# A minibinder against the copper chaperone PCu(A)C

This site on the copper chaperone PCu(A)C, from Alphaproteobacteria, posed a problem of mixed chemistry. Its strands carried flexible, nonpolar methionines among polar histidines and charged side chains, so a partner had to cover greasy surface without stranding groups that need water or hydrogen bonds. All structures and binding effects described here were computed, and none was measured.

Target sequence: MKTLFAAALIVAASAFSAHAADWTVGSITVSDAFARATAGKASSGGSFLTIKNDGEADRLLAASADVGAKTELHTHIHEGDVMKMRQVDSIELPAKTTVALKPGGYHVMMMQLKAPLKKGESFPLELTFEKAGKLTVEVTIGGIGAKMSPEMDHSKMDHSKIDKSKSQK

Starting minibinder, 73 residues: EEDLEEIIRRAFKKAGLPIPKELTIKTYRDLFEFIQNHYGPNWAFQLKTGKLRLRRGNKVYEIQLPPAEELEQ

In silico complex, binder last:
């Protein structure tokens, strides 16, 4: 009578969770998390991601990833006539706003890399928000020149859920 | 020849630091990110003169680029 034995062995499909590029803590949703692949001689790598804040104002205080010995939040600094990049203590996340970490703006920098970042692999990145707390997201490594997550189906993923309009106005 | 990316690639090639073709360098921020990822954080760019300096180990590179204030329009 108790013949049921096999059901648990079908775990093959579980490998497709890599497309859950949409992570949420409180009112904060992180999506499009990707890094660029490195040449074997690069000592640092950049990660990029989109943070949608549907709640009260918050701040990204820190990021951490084991792929490097240090992980920092960076922005551009203008000291007099000189521009350079510098670590910042936090990134502001205004209420009801989406903040994108992209080339030309804020970045997550993984420094002193322990190994090259290889296209097609992924790694966990822990984000610490001042109010929402900690959130670990999966960063997908794209090509050396990637400018968006490898999936490109960001709009199909949860756009209708995030879209406040719900197709109203 | 007003394309900023072409100017940057030519200047870097002249300095012996060619930028891989698969990278997209459309803005100075793209360039600075490439430098950080490949050469580390020890770089500075003087906006009014377009002078870029970067250090990698014992080597210091100076690369002349267009002033940024003219390009931010």
């Amino acid at each position: 009578m108790k013949t049921l034995f096999a059901a648990a062995l079908i775990v093959a499909a579980s490998a497709f969770s890599a497309h859950a590029a949409d992570w949420t803590v409180g009112s904060i949703t992180v999506s499009d998390a990707f890094a660029r692949a490195t040449a074997g001689k690069a000592s640092s790598g950049g990660s990029f991601l989109t943070i949608k804040n549907d709640g009260e104002a918050d701040r990204l205080l820190a990021a951490s990833a084991d792929v490097g010995a240090k992980t920092e939040l960076h922005t551009h600094i203008h000291e007099g006539d000189v521009m350079k990049m510098r670590q910042v203590d936090s990134i502001e996340l205004p209420a009801k706003t989406t903040v994108a970490l992209k080339p030309g703006g804020y970045h997550v920098m993984m420094m002193q890399l322990k190994a090259p970042l290889k296209k097609g692999e992924s790694f966990p990145l822990e984000l610490t928000f001042e109010k929402a707390g900690k959130l670990t997201v999966e960063v997908t490594i794209g090509g050396i020149g990637a400018k968006m997550s490898p999936e490109m189906d960001h709009s199909k993923m949860d756009h209708s859920k995030i879209d406040k309009s719900k197709s109203q106005k | 020849e007003e394309d900023l990316e072409e100017i940057i690639r030519r200047a870097f090639k002249k300095a012996g630091l060619p930028i891989p073709k698969e990278l997209t360098i459309k803005t100075y921020r793209d360039l600075f990110e490439f430098i950080q990822n490949h050469y580390g954080p020890n770089w500075a760019f003087q906006l009014k003169t377009g002078k870029l300096r970067l250090r990698r180990g014992n080597k210091v590179y100076e690369i002349q680029l267009p002033p940024a204030e003219e390009l931010e329009q």

Each variant was made from, and compared with, the working design, meaning the best one up to that point.

## The binder's loops and second helix

E22F/L47R changed two loop residues: binder Glu22 rested against target Ile144, and binder Leu47 lay against target Asp81, sharing a backbone hydrogen bond with it. The pair was predicted to be damaging. The complex had no reliable model, and neither mutation could be blamed separately.

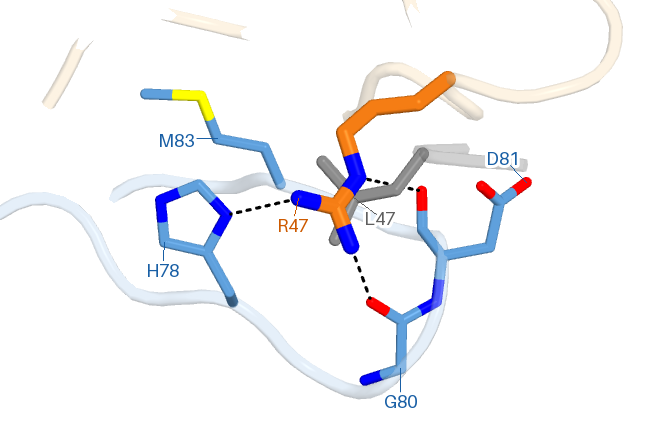
L47R, with the old side chain gray, the new one orange, and target His78, Asp81 and Met83 blue. The close-ups each come from a single predicted structure, whose polar contacts are dashed; the text goes by what most predictions agree on, which may be fewer bonds.

D30F replaced a helix 2 aspartate that had no lasting contact with the target. It was predicted to be strongly deleterious, and the binder could not be placed with confidence. Trading a charge for an exposed ring may have been costly, but the contacts offered no explanation.

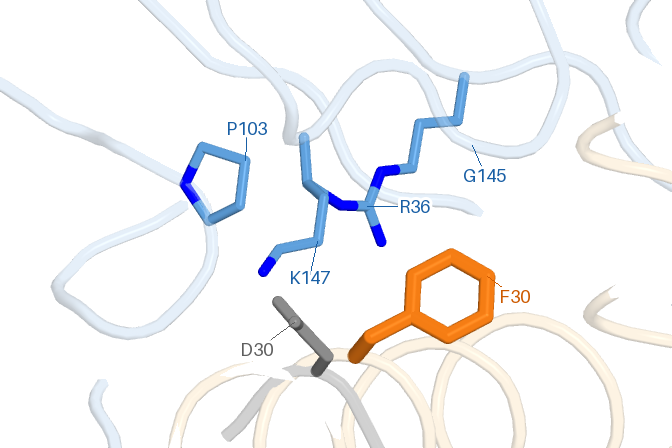
D30F, shown with target Arg36, Pro103 and Lys147.

In E33Y/W43F, the outgoing glutamate had formed a salt bridge with target Arg36 and touched Pro103, while the strand 1 tryptophan had covered target Met83, Lys84 and Met85. The predicted effect was damaging. No dependable arrangement emerged; the missing salt bridge was a plausible cause, though not an isolated one.

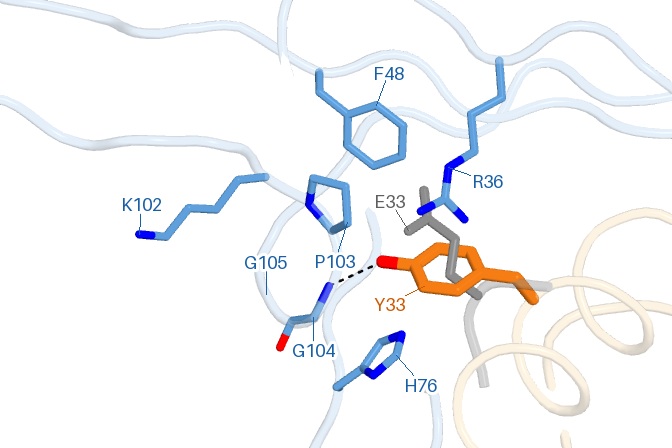
E33Y, shown with target Arg36, Phe48, His76 and Pro103.

D30W put a tryptophan in place of binder Asp30, which lacked a steady partner. This was predicted to be deleterious and left the binder's placement uncertain. Taken with D30F, it suggested that aspartate suited the position better than a large aromatic.

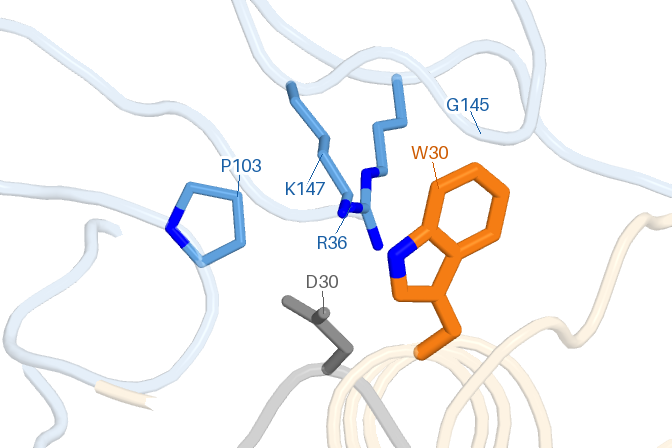
D30W, shown with target Arg36, Pro103 and Lys147.

R29A shortened a helix 2 arginine that leaned on target Gly104. The mutation was predicted to be beneficial and entered the working design. Binder Ala29 only grazed that glycine, so the gain may have come from alanine's helical preference or from shedding a long, charged side chain.

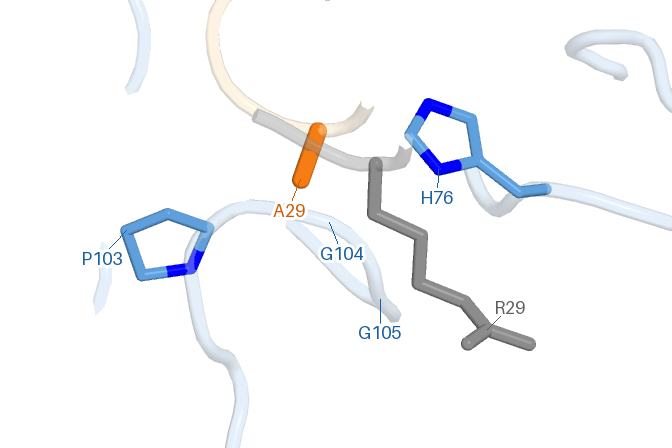
R29A, shown with target His76, Pro103 and Gly104.

## The target's methionine and histidine face

W43I altered strand 1, where binder Trp43 now spanned target His76, Met83, Lys84 and Met85. Predicted to be advantageous, it was carried forward. Binder Ile43 kept only the Met85 contact, while its neighbor Ala44 gained one with target Lys84. A smaller, β-branched residue probably suited the strand and let it settle closer.

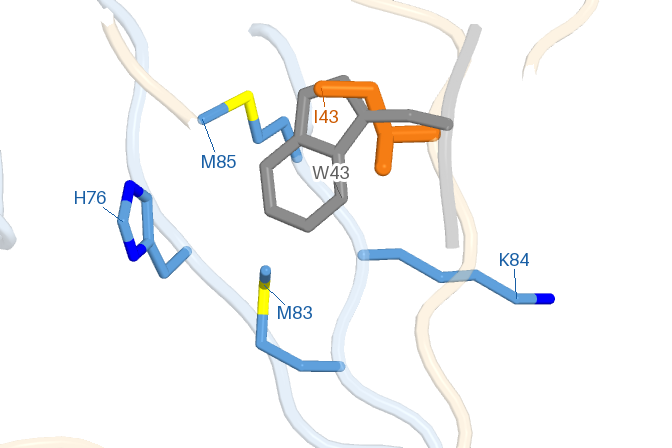
W43I, shown with target His76, Met83, Lys84 and Met85.

F32Y/N37D changed helix 2 twice. Binder Phe32 had nestled against target His76, Met83 and Met85; binder Asn37 had touched target Ser44 and made backbone hydrogen bonds with it and Ser43. The combination was predicted to be severely damaging, and it gave no trustworthy complex. Burying either a hydroxyl or a carboxylate could have been responsible.

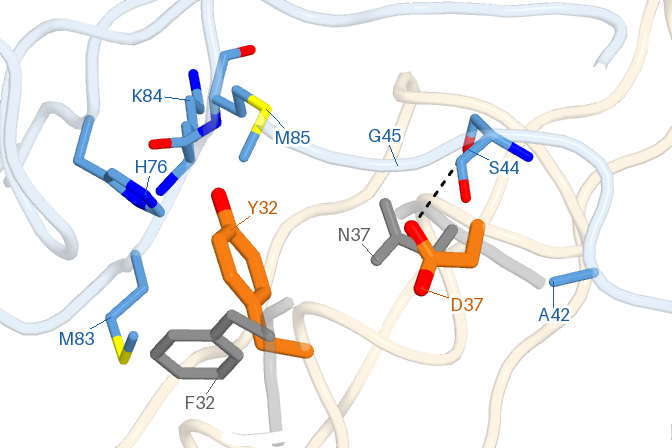
F32Y and N37D, shown with target Ser44, His76, Met83 and Met85.

E33M/I43L replaced the glutamate paired with target Arg36 and the isoleucine touching target Met85. Together they were predicted to be deleterious. Binder Met33 reached target Phe48 and His107, binder Leu43 still met Met85, and binder Gln36 gained a hydrogen bond to target His74. These contacts apparently did not repay the loss of the salt bridge, the β-branching, or both.

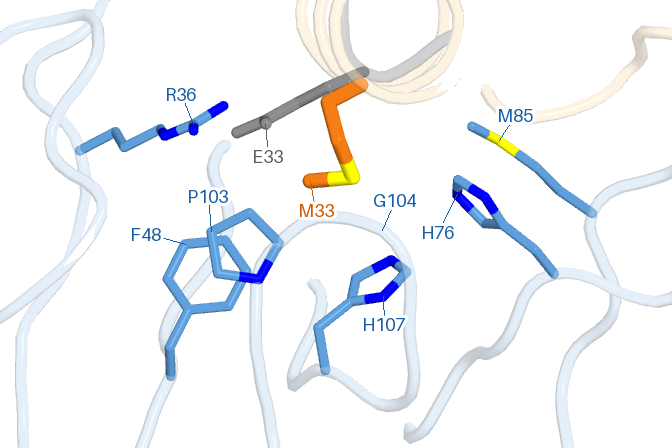
E33M, shown with target Arg36, Phe48 and His107.

## From helix 2 into strand 1

H38N exchanged a helix 2 histidine that touched target Ala42 and hydrogen-bonded to the Ala39 backbone. Its predicted effect was strongly damaging. Binder Asn38 preserved both contacts and added a backbone hydrogen bond with target Ser43, but binder Glu22 let go of target Ala39, Gly40 and Ile144. The cost may therefore have arisen away from the mutation.

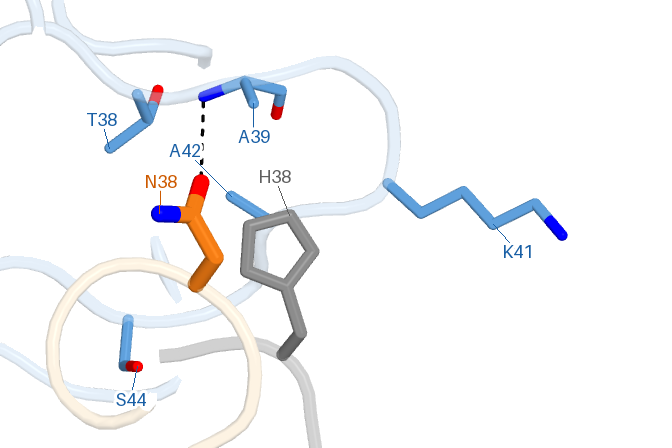
H38N, shown with target Ala39, Ala42 and Ser44.

N37F placed a ring where binder Asn37 had engaged target Ser43 and Ser44. It was predicted to be deleterious. Binder Phe37 kept a backbone hydrogen bond to Ser44 and reached target Gly46, Phe48, His107 and Met109. The binder shifted, gaining contacts with target Ile144, Lys84 and Ala39 through its Pro20, Phe32 and His38, respectively, while its Glu22 and Leu23 left Ala39. Accommodating the ring in these surroundings seemed to cost more than it returned.

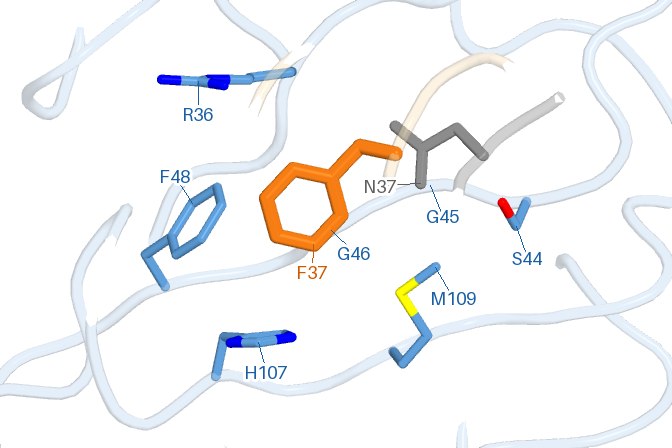
N37F, shown with target Gly46, Phe48, His107 and Met109.

F32S/P41A trimmed binder Phe32, which lay on target His76, Met83 and Met85, and the binder's loop residue Pro41, which touched target His74. The pair was predicted to be highly deleterious. Binder Ser32 hydrogen-bonded to His76, but Ala41 found no stable partner, Ile43 lost target Met85, and Leu47 lost a hydrogen bond to target Asp81. Reduced nonpolar cover was the likely cause, with each mutation's share unknown.

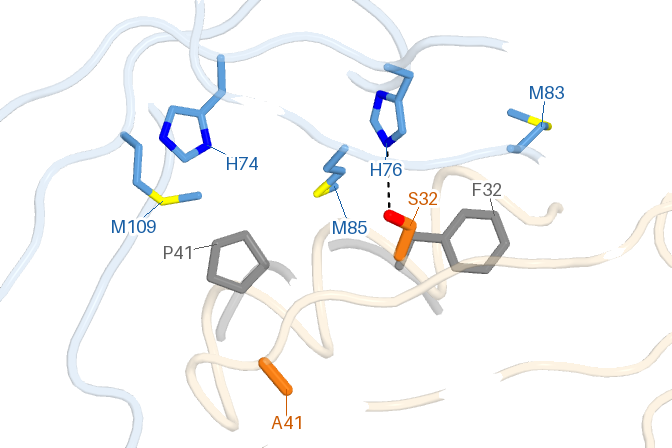
F32S and P41A, shown with target His74, His76, Met83 and Met85.

Q46E put a charge on a strand 1 residue that rested on target Val82. It was predicted to be neutral and was not kept. Binder Glu46 merely brushed target Asp81 and Val82. Binder Lys48 gained a salt bridge to Asp81 as it and Leu47 lost backbone hydrogen bonds there, perhaps an even trade.

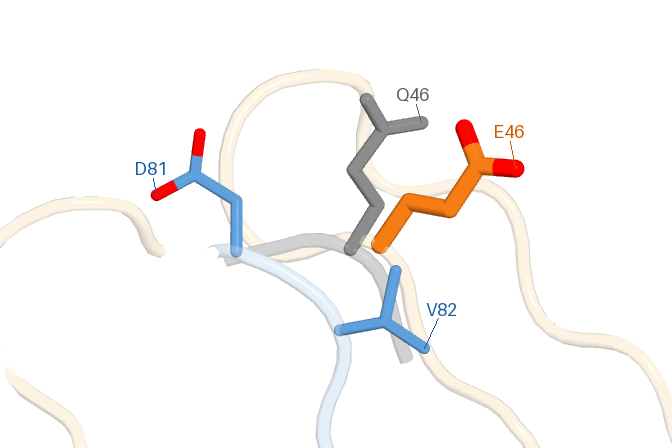
Q46E, shown with target Asp81 and Val82.

Q36S/N37F changed adjacent helix residues. Binder Gln36 had contacted target Met85, His107 and Met109, hydrogen-bonding to the histidine, while binder Asn37 had held target Ser43 and Ser44. This variant was predicted to be advantageous and became the working design.

The binder shifted, and its Pro20 replaced its Glu22 against target Ile144. Binder Ser36 hydrogen-bonded to target His76 and touched Met85. Binder Phe37 lay among target Gly46, Phe48, His107 and Met109, and now also His76, Met85 and Pro103. Since N37F alone had been deleterious in the same background, shortening residue 36 probably cleared room for the ring. Q36S was never tried alone.

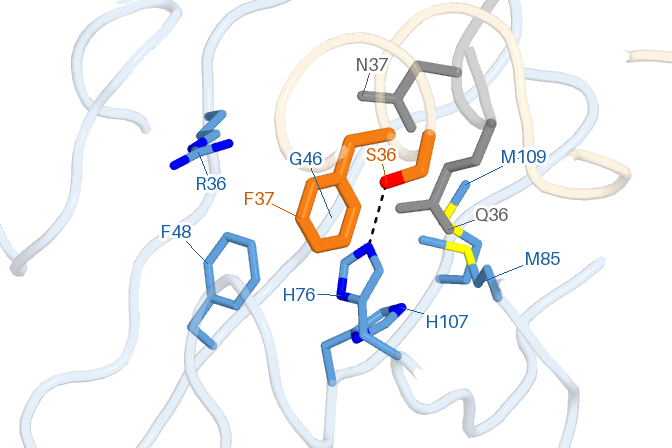
Q36S and N37F, shown with target Phe48, His76, Met85, His107 and Met109.

Q46E was then made in this design, where binder Gln46 only skimmed target Asp81 and Val82. The change was predicted to be tolerated but was not adopted. Glutamate sat just as lightly, and binder Glu22 regained target Ile144. The position seemed too peripheral for this charge to matter.

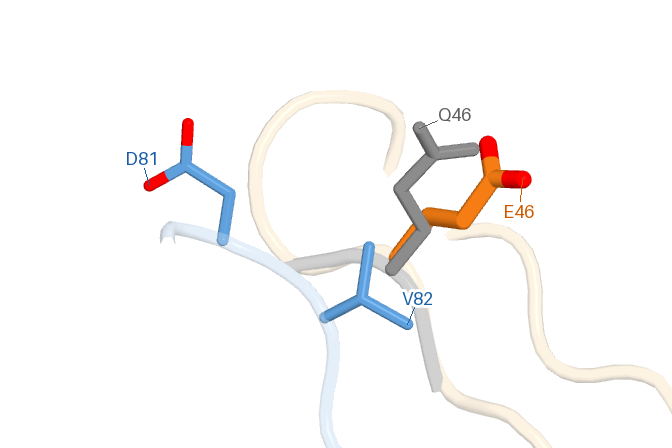
Q46E, shown with target Asp81 and Val82.

## Around target Ala39 and Ile144

E22Y replaced a loop glutamate that by now scarcely reached target Ile144. The mutation was predicted to be very damaging. Binder Tyr22 settled on target Ala39 and Ile144, but binder Pro20 lost Ile144, Phe37 lost target Pro103, and His38 lost its hydrogen bond to Ala39. The ring appeared to compete for surface already in use.

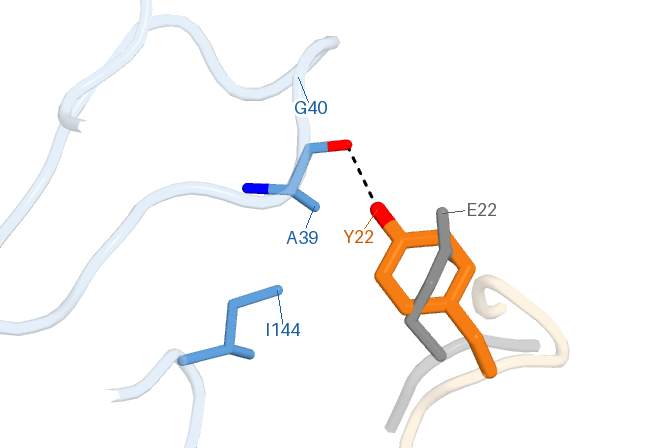
E22Y, with the old binder laid onto the new pose, shown with target Ala39, Gly40 and Ile144.

H38N was made with binder His38 now touching target Ala39 and Ala42 and hydrogen-bonding to the Ala39 backbone. Here it was predicted to be neutral, and the histidine stayed. Binder Asn38 kept that bond and the Ala42 contact and added a backbone bond with target Ser43; binder Pro20 and Glu33 also gained contacts. The contrast with the earlier H38N may have arisen because this design no longer depended on Glu22.

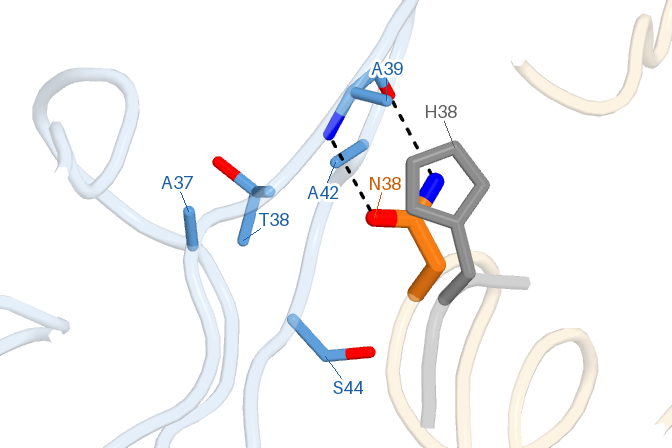
H38N, shown with target Ala39, Ala42 and Ser44.

## The interface as a whole

The best design carried R29A/Q36S/N37F/W43I, a set predicted to be strongly advantageous over the start, and its interface was modelled with confidence.

Final sequence: EEDLEEIIRRAFKKAGLPIPKELTIKTYADLFEFISFHYGPNIAFQLKTGKLRLRRGNKVYEIQLPPAEELEQ

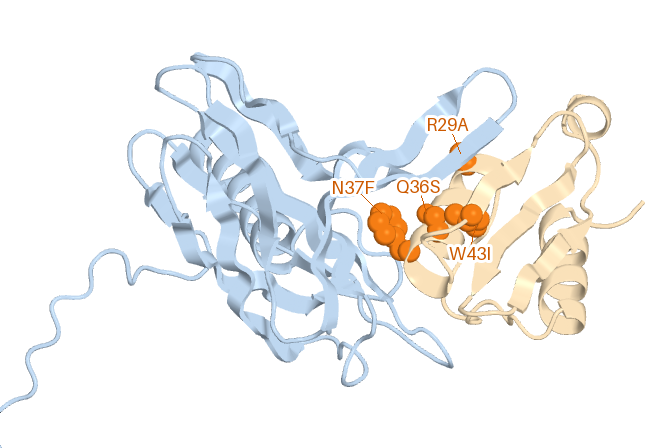
The final complex, with the target pale blue, the binder pale orange, and side chains that differ from the start as orange spheres.

The predictions favored nonpolar cover for the target's methionine and histidine face, supplied by binder Phe32, Phe37 and Pro41, with small, hydrogen-bonding Ser36 beside Phe37. Polar anchors surrounded this patch: binder Glu33 formed salt bridges with target Arg36 and Lys147, binder His38 bonded to target Ala39, and the backbones of binder Phe45 and Leu47 paired with target Met83 and Asp81.

Smaller side chains were preferred at binder positions 29 (alanine) and 43 (isoleucine), while 46 accepted glutamine or glutamate. The predictions disfavored aromatics at 22 and 30, Phe37 with Gln36 still in place, and the paired mutations that made 32 more polar or removed the acid at 33.